Mutating a helical minibinder against a clostridial LysR-type domain

The site posed a mixed chemical problem: aromatic rings lay among small hydroxyl groups, charged side chains and a glycine-rich loop, and covering such a surface risks stripping polar groups of water without giving them new partners. The target was an HTH lysR-type domain-containing protein from Clostridia, and the binder was a 74-residue minibinder that met it with two helices.

Target sequence: MYNLKYKIWLDNDGKVFGQGPYELLVRVKEKGSLSEAAKSMDMSYNKAFNLIKNIEGRLGFSLIKSKTGGVGGGFSLLTDDAENLLQTYAKFYKECEEALNNIFNKYFT

Starting binder sequence: SEEEEERQRREDEALERFLVRLARKLKKKIRETSDEEEKARLKYEYDSTMFHLFDLRAHMREVREEREEREAAQ

Folding the sequences together gives this model.
Amino acid sequence: MYNLKYKIWLDNDGKVFGQGPYELLVRVKEKGSLSEAAKSMDMSYNKAFNLIKNIEGRLGFSLIKSKTGGVGGGFSLLTDDAENLLQTYAKFYKECEEALNNIFNKYFT
Amino acid sequence: SEEEEERQRREDEALERFLVRLARKLKKKIRETSDEEEKARLKYEYDSTMFHLFDLRAHMREVREEREEREAAQ
């Protein structure tokens, strides 16, 4: 039997956002630190930093807040724009996944 | 590997130097700018740069401490 494999990303004259950047930002939110997020993904700090800066440049808005806030339950490192992007992308990806699986099952099961 | 660790250390140090230079440049521009909107934008960039610099330094300190602990255990 076949397994369905695919990659999905947002593009505007080159890749802007996808699963890799999505996962990194989720971990930044969870851990409160770019360093810890990168470490958890086996990614060098330099790669994580450059990935974030490249995406911010292509999106035209900041993803990480400019202030060193407290690390704890009341505060997030992500900007409101980044939070909205994550929520929208997660919903988008899930709907794509469901649609692709339905089409796959229609033709290959 | 030790080669990969050394390369990452050199990259981190280079990024630190870049962020320090950027912070100083932004601080100078803030002093020289009279337009309030542009000054606010520059202050935002400065704060973001300082955040990343502090985060990077915490990372570099942790890496250094882990290496020292590993070497002391051998």
């Amino acid at each position: 039997m076949y397994n369905l494999k695919y990659k999905i990303w947002l593009d505007n004259d080159g890749k802007v956002f996808g699963q890799g950047p999505y996962e990194l930002l989720v971990r930044v939110k969870e851990k409160g630190s770019l360093s810890e997020a990168a470490k958890s993904m086996d990614m060098s700090y330099n790669k994580a930093f450059n990935l974030i800066k490249n995406i911010e440049g292509r999106l035209g808005f900041s993803l990480i807040k400019s202030k060193t806030g407290g690390v704890g339950g009341g505060f997030s490192l992500l900007t409101d724009d980044a939070e909205n992007l994550l929520q929208t992308y997660a919903k988008f990806y899930k709907e794509c996944e469901e649609a692709l699986n339905n089409i796959f099952n229609k033709y290959f099961t | 590997s030790e080669e990969e660790e050394e390369r990452q250390r050199r990259e981190d140090e280079a990024l630190e130097r870049f962020l320090v230079r950027l912070a100083r440049k932004l601080k100078k521009k803030i002093r020289e700018t009279s337009d309030e909107e542009e000054k606010a934008r520059l202050k935002y960039e400065y704060d973001s740069t300082m955040f990343h610099l502090f985060d990077l330094r915490a990372h570099m300190r942790e890496v250094r401490e882990e290496r020292e602990e590993r070497e002391a255990a051998q």

All structures and changes in binding were computed, and none was measured. Each design was made by mutating the incumbent, the best binder up to that point.

Design 1. Phenylalanine was put in place of Asp12, a residue in the binder's first helix that only grazed target Tyr45 and Asn46. The predicted effect was strongly negative, and the starting binder remained the incumbent. No reliable complex emerged, possibly because a bulky ring could not fit so near those target residues.

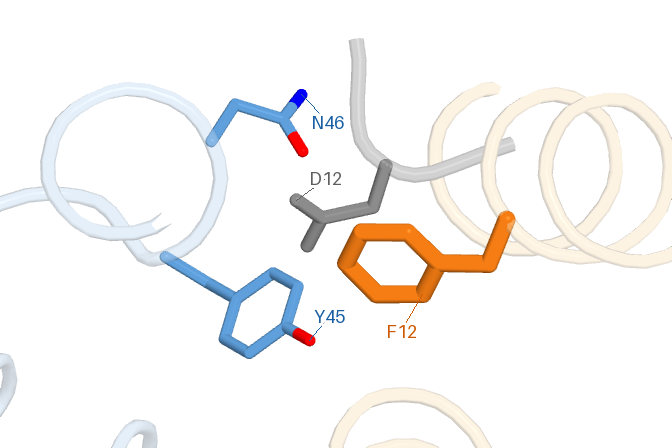
Phenylalanine in place of binder Asp12, near target Tyr45 and Asn46, with the old side chain gray, the new one orange and target residues blue. The close-ups each come from a single predicted structure, whose polar contacts are dashed; the text follows the consensus of the predictions, so the two can differ.

Design 2. This design carried arginine in place of Gln8, glycine in place of Asp47 and alanine in place of Leu56. On the target, the glutamine had rested against Ser44, the aspartate had brushed Ser66 and the leucine had met Tyr45. The set was predicted to boost binding and became the incumbent. Arg8 still touched target Ser44 and added a salt bridge to Asp42 and a hydrogen bond to its backbone. Ala56 lay against target Tyr45 and bonded to it through its own backbone, Gly47 made no lasting contact, and binder Glu62 lost its salt bridge to target Lys39. The new polar links may explain the gain, although no mutation was isolated.

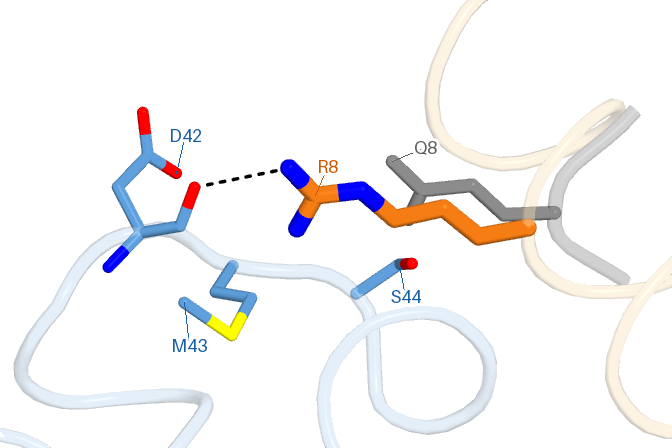
Arginine in place of binder Gln8, with target Asp42, Met43 and Ser44.

Design 3. Asparagine went in place of Arg8, glutamate in place of Asp55 and proline in place of Ala58. The old residues had, respectively, paired with target Asp42, hydrogen-bonded to Tyr45 and touched Gly73. The combination was predicted to be severely damaging and was discarded. It gave no dependable bound structure; proline may have distorted the second helix, but either of the other mutations could have contributed.

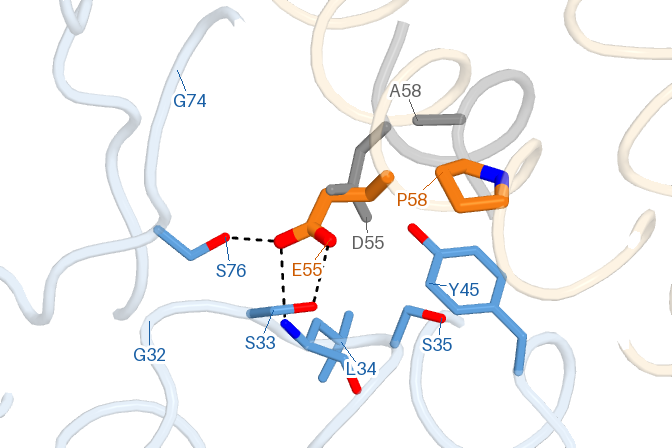
Glutamate in place of binder Asp55 and proline in place of Ala58, near target Ser35, Tyr45 and Gly74.

Design 4. Glutamine was tried in place of His52, which lay against target Phe49. The mutation was predicted to be tolerated, leaving the incumbent unchanged. Gln52 touched both Phe49 and Lys53 of the target, suggesting that this contact did not require a ring.

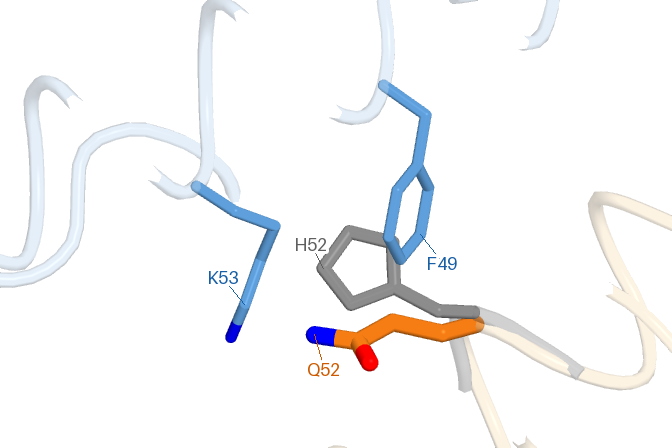
Glutamine in place of binder His52, with target Phe49 and Lys53.

Design 5. The second helix received phenylalanine in place of His59, which had touched target Ser35 and Tyr45 and hydrogen-bonded to the serine. By the model, this design was much more likely to bind, and it became the incumbent. Phe59 gave up that bond but nestled among target Ser35, Ala38, Lys39, Ser44 and Tyr45. The binder also shifted, and its Asp12 now lay against target Tyr45 and hydrogen-bonded to the backbone of Tyr45 and Asn46. A larger, less polar ring probably covered this patch better and helped seat both helices.

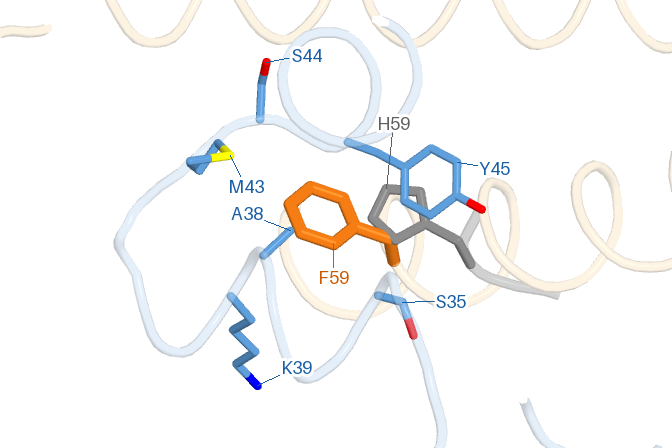
Phenylalanine in place of binder His59, near target Ser35, Ala38, Lys39, Ser44 and Tyr45.

Design 6. Histidine was put in place of Phe51, a second-helix residue that contacted target Ser66, Gly74, Phe75 and Ser76. The mutation was predicted to be advantageous and was carried forward. His51 kept contact with the serines and hydrogen-bonded to Ser76, while the backbone of binder His52 gained a bond to target Tyr45. A polar ring seemed to suit these hydroxyl groups better than a hydrocarbon one.

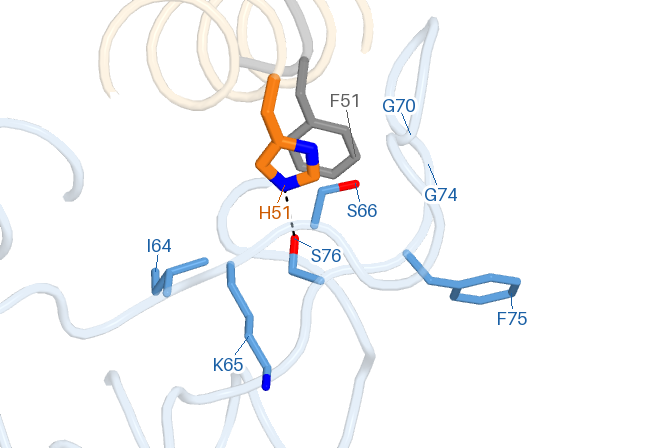
Histidine in place of binder Phe51, near target Ser66, Gly74, Phe75 and Ser76.

Design 7. The mutations were tyrosine in place of Leu15, glutamate in place of Ala56 and isoleucine in place of Phe59. All the old residues had touched target Tyr45, with the leucine also reaching Asn46 and Phe49. The set was predicted to diminish binding sharply and was dropped. The binder could not be placed with confidence, perhaps because of crowding, buried charge or lost aromatic contact around target Tyr45.

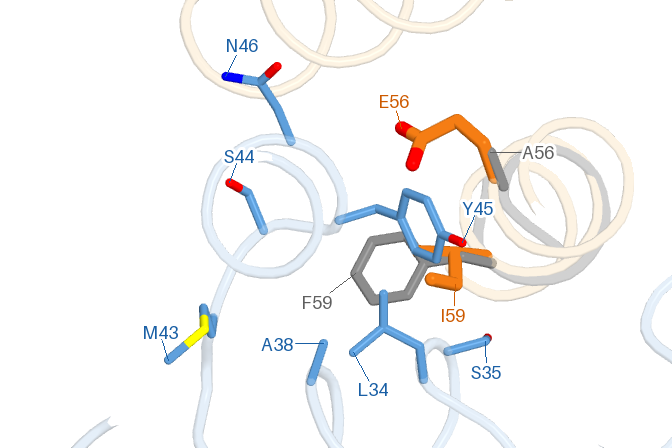
Isoleucine in place of binder Phe59 and glutamate in place of Ala56, overlaid on the incumbent's pose near target Ser35, Ala38 and Tyr45.

Design 8. This design had tyrosine in place of Phe54, methionine in place of Asp55 and asparagine in place of Phe59. Phe54 had touched target Gly72, Asp55 had hydrogen-bonded to target Tyr45 and the Ser35 backbone, and Phe59 had covered the adjoining patch. The predicted effect was strongly negative, so the incumbent stood. No credible binding mode was found, plausibly because a polar anchor and a broad ring contact were removed together.

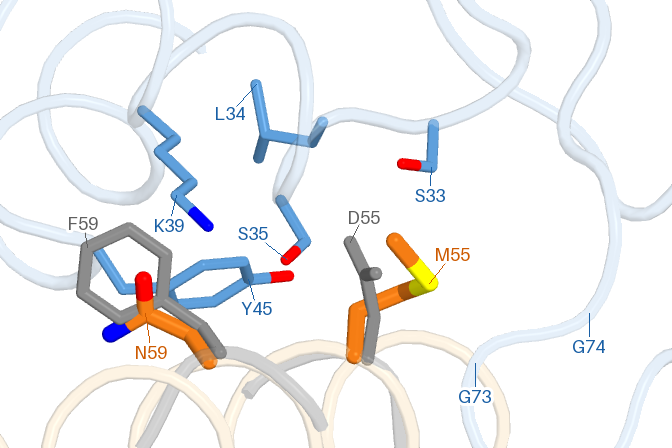
Methionine in place of binder Asp55 and asparagine in place of Phe59, overlaid on the incumbent's pose near target Ser35, Lys39 and Tyr45.

Design 9. Tryptophan went in place of Arg8, methionine in place of Leu15 and arginine in place of Ala58. The old residues had, in turn, paired with target Asp42, spanned Tyr45, Asn46 and Phe49, and grazed Gly73. The design was far less likely to bind, by the model, and was set aside. Trp8 lay across target Asp42, Met43 and Ser44 without the polar bonds, and Met15 missed target Tyr45. These losses may have outweighed a new hydrogen bond from Arg58 to the target's Gly73 backbone.

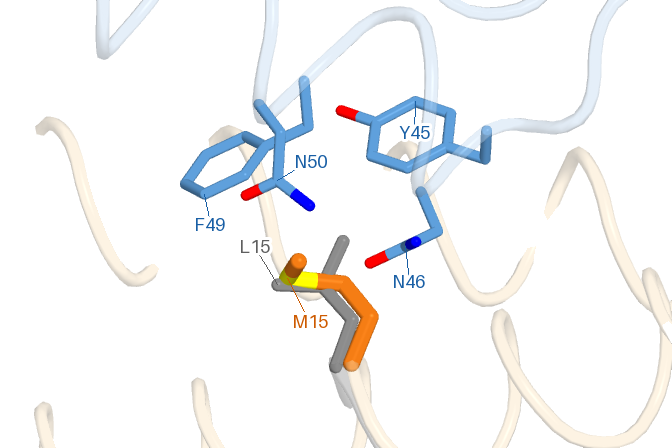
Methionine in place of binder Leu15, with target Tyr45, Asn46, Phe49 and Asn50.

Design 10. Methionine was tried in place of Ser48, which scarcely reached target Lys53. The predicted effect was neutral, and the serine stayed. Met48 lay along the target strand at Ile64, Lys65 and Ser66; the contacts did not explain why this brought no gain.

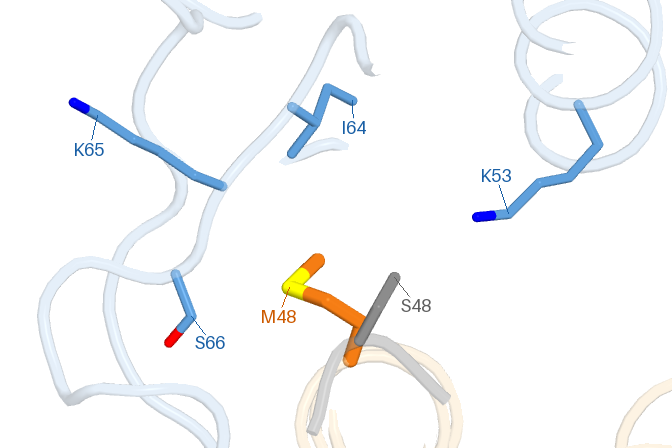
Methionine in place of binder Ser48, with target Lys53, Ile64, Lys65 and Ser66.

Design 11. Leucine was put in place of Phe54, which leaned on target Gly72. The mutation was predicted to be tolerated but was not adopted. Leu54 had no persistent partner, suggesting that this loop contact contributed little.

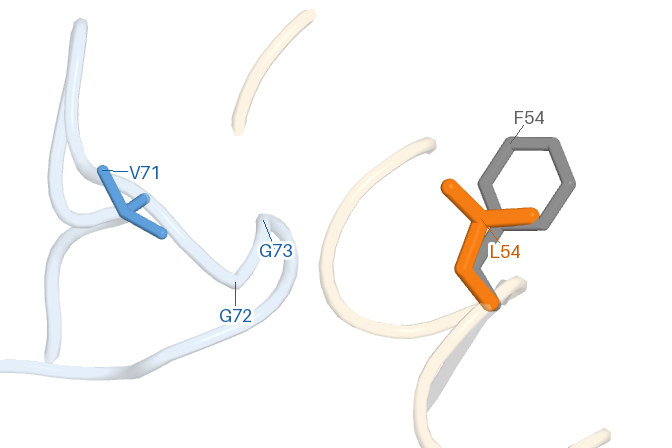
Leucine in place of binder Phe54, with target Val71, Gly72 and Gly73.

Design 12. Histidine went in place of both Arg8 and Glu11, and proline in place of His52. On the target, the arginine had engaged Asp42 and Ser44, the glutamate had touched Asn46, and the histidine had bonded to Tyr45 and rested on Phe49. The combination was predicted to be highly damaging and was rejected. No trustworthy complex was obtained. Proline may have disrupted the helix facing target Tyr45, although its effect could not be separated from the others.

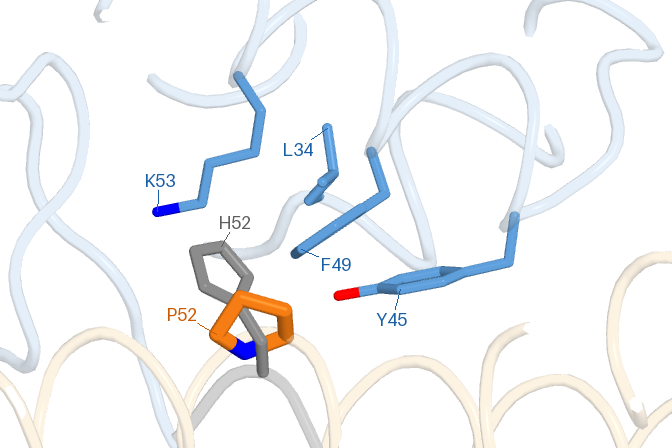
Proline in place of binder His52, overlaid on the incumbent's pose with target Leu34, Tyr45, Phe49 and Lys53.

Design 13. The binder received aspartate in place of Glu45, which had no regular contact with the target. Predicted binding was essentially unchanged, and the incumbent was kept. Asp45 likewise found no partner, so the shorter acid probably left the interface undisturbed.

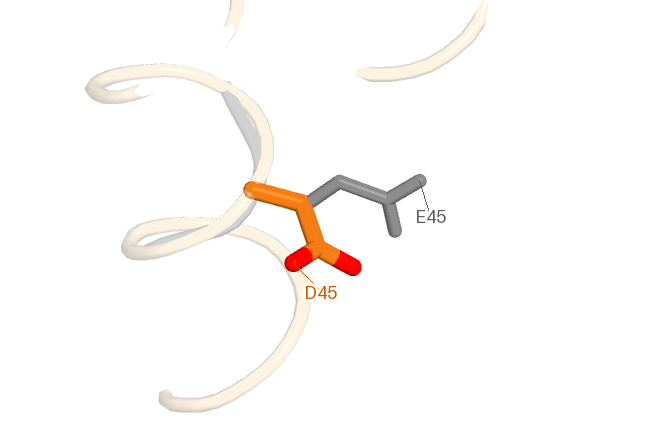
Aspartate in place of binder Glu45, with no target residue near enough to draw.

Design 14. Glutamine was tried in place of His51, which touched target Ser66 and hydrogen-bonded to Ser76. The mutation was predicted to diminish binding, and histidine was retained. Gln51 bonded instead to target Ser66 and the Gly74 backbone. Binder Asp55 lost its bonds to target Ser35 and Tyr45, although the backbone of binder Phe59 gained one to that serine. Polarity alone thus appeared insufficient; histidine's rigid ring may have better preserved the neighboring network.

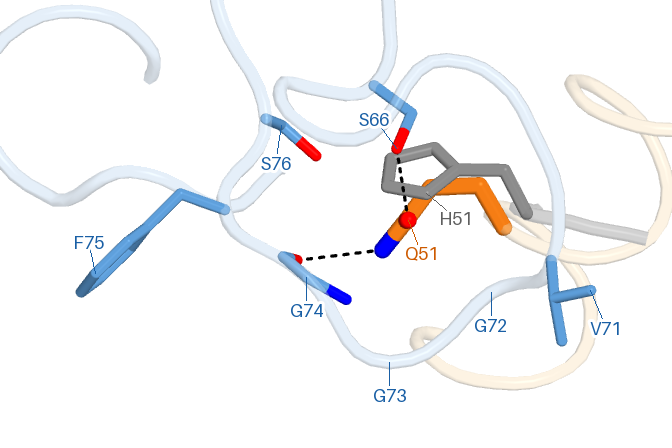
Glutamine in place of binder His51, near target Ser66, Gly74 and Ser76.

Design 15. This design carried tyrosine in place of both Phe54 and Phe59, and valine in place of Glu62. The rings had touched target Gly72 and the patch beside Tyr45, respectively, while the glutamate paired with target Lys39 close to the like-charged Glu36. The set was predicted to be tolerated, without displacing the incumbent. Both tyrosines kept the ring contacts, and Tyr59 added a hydrogen bond to the target's Met43 backbone. Val62 only brushed target Lys39, which binder Val63 now touched. Gains and losses may have cancelled.

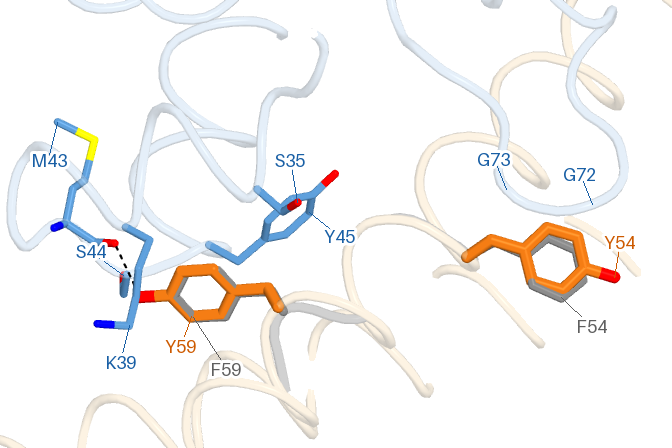
Tyrosine in place of binder Phe59 and Phe54, near target Ser35, Met43, Tyr45 and Gly72.

Design 16. Phenylalanine went in place of both Arg8 and Glu62, and aspartate in place of Glu66. The arginine had formed a salt bridge with target Asp42, and both glutamates with target Lys39. The predicted effect was negative, and the design was dropped. Phe8 touched only target Ser44, Phe62 rested on target Lys39 and Asp66 made no stable contact. Nonpolar contact apparently did not make up for the lost charge pairs.

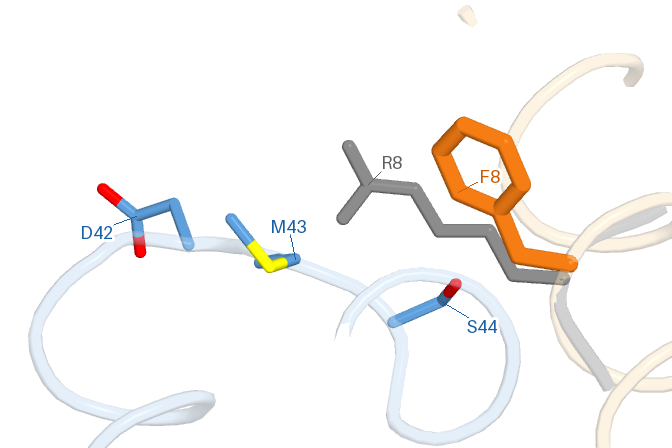
Phenylalanine in place of binder Arg8, with target Asp42, Met43 and Ser44.

Design 17. The mutations were histidine in place of Asp12, tryptophan in place of Leu15 and serine in place of Asp55. All the old residues had contacted target Tyr45, and both aspartates had hydrogen-bonded to the target backbone. By the model, this design was much less likely to bind, and the incumbent remained. Its placement was uncertain; added bulk on the first helix and the loss of both carboxylates were plausible causes.

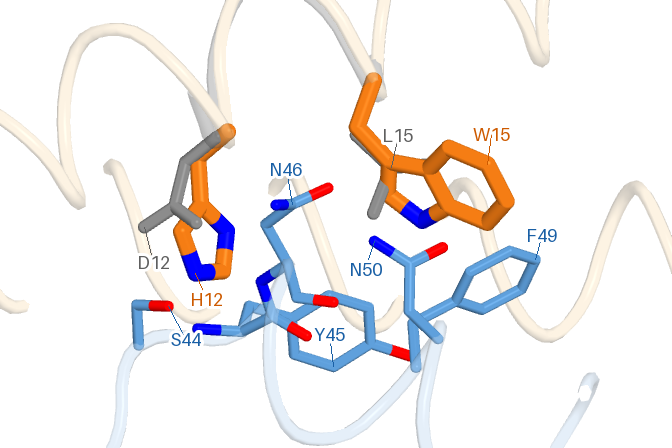
Tryptophan in place of binder Leu15 and histidine in place of Asp12, overlaid on the incumbent's pose near target Tyr45, Asn46 and Phe49.

Design 18. Phenylalanine was put in place of Arg8, glutamine in place of Glu11 and asparagine in place of Asp55. The old residues had, respectively, paired with target Asp42, touched Asn46, and bonded to Ser35 and Tyr45. The set was predicted to be damaging and was not kept. Phe8 lost target Asp42, while Gln11 retained target Asn46. Asn55 bonded to the target backbone at Ser35 and Gly74 but no longer to Tyr45, which also lost its bond with the backbone of binder His52. Either the missing salt bridge or the thinner network around the tyrosine could have been responsible.

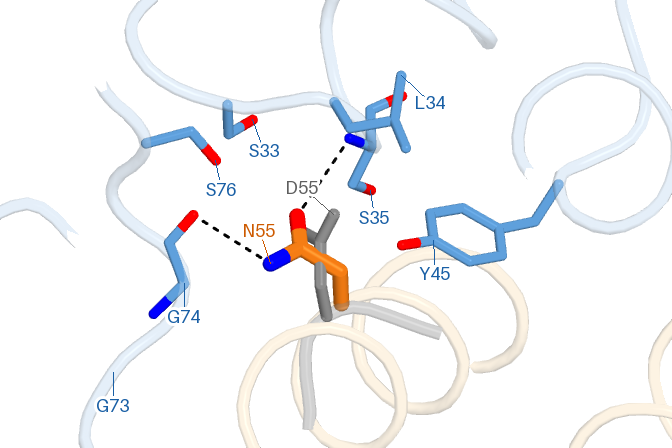
Asparagine in place of binder Asp55, near target Ser35, Tyr45 and Gly74.

Design 19. The first helix received aspartate in place of Glu6, which made no sustained target contact. The predicted effect was neutral, and the incumbent stood. Asp6 also stayed clear of the target, which probably explained the indifference.

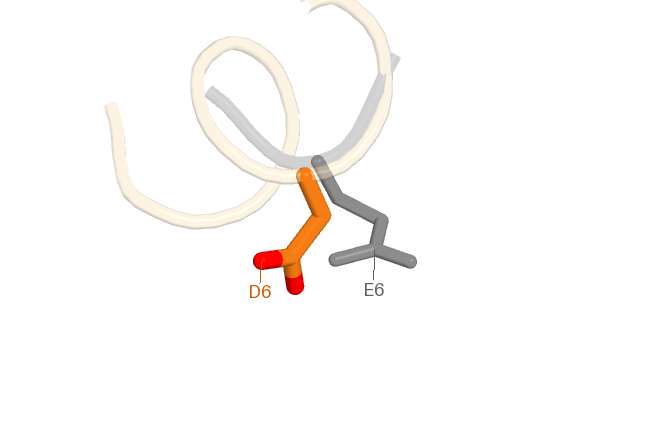
Aspartate in place of binder Glu6, with no target residue near enough to draw.

The best binder overall was design 6, which had a confidently modelled interface and was predicted to be far more likely to bind than the start. It carried arginine in place of Gln8, glycine in place of Asp47, histidine in place of Phe51, alanine in place of Leu56 and phenylalanine in place of His59.

Final binder sequence: SEEEEERRRREDEALERFLVRLARKLKKKIRETSDEEEKARLKYEYGSTMHHLFDARAFMREVREEREEREAAQ

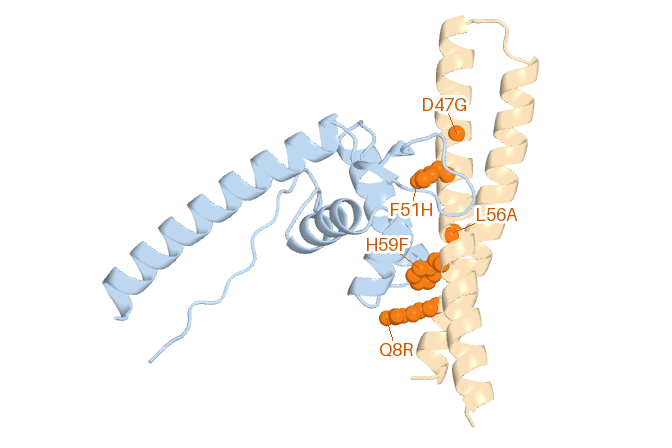
The whole final complex, with the target pale blue, the binder pale orange and side chains that differ from the start as orange spheres.

The predictions favored a binder that surrounded target Tyr45 with both nonpolar contacts and hydrogen bonds. Single mutations gave the clearest preferences: phenylalanine at binder position 59, histidine at 51 facing the target's serines, and aspartate rather than a bulky ring at 12. Combined mutations suggested, less firmly, that tyrosine also served at 59, and supported leucine at 15, a hydrogen-bonding aspartate at 55 and a small residue at 56. At the edges, the predictions favored complementary charges, with binder Arg8 opposite target Asp42 and binder Glu62 and Glu66 opposite target Lys39.

Binder positions 6, 45, 48 and 54 accepted the single mutations tried, and 52 accepted glutamine, but none offered a predicted gain. The predictions argued, mostly from combined mutations, for avoiding proline in the second helix, bulkier side chains at 12, 15 and 56, loss of the ring at 59, and the exchange of the Arg8 salt bridge for aromatic contact.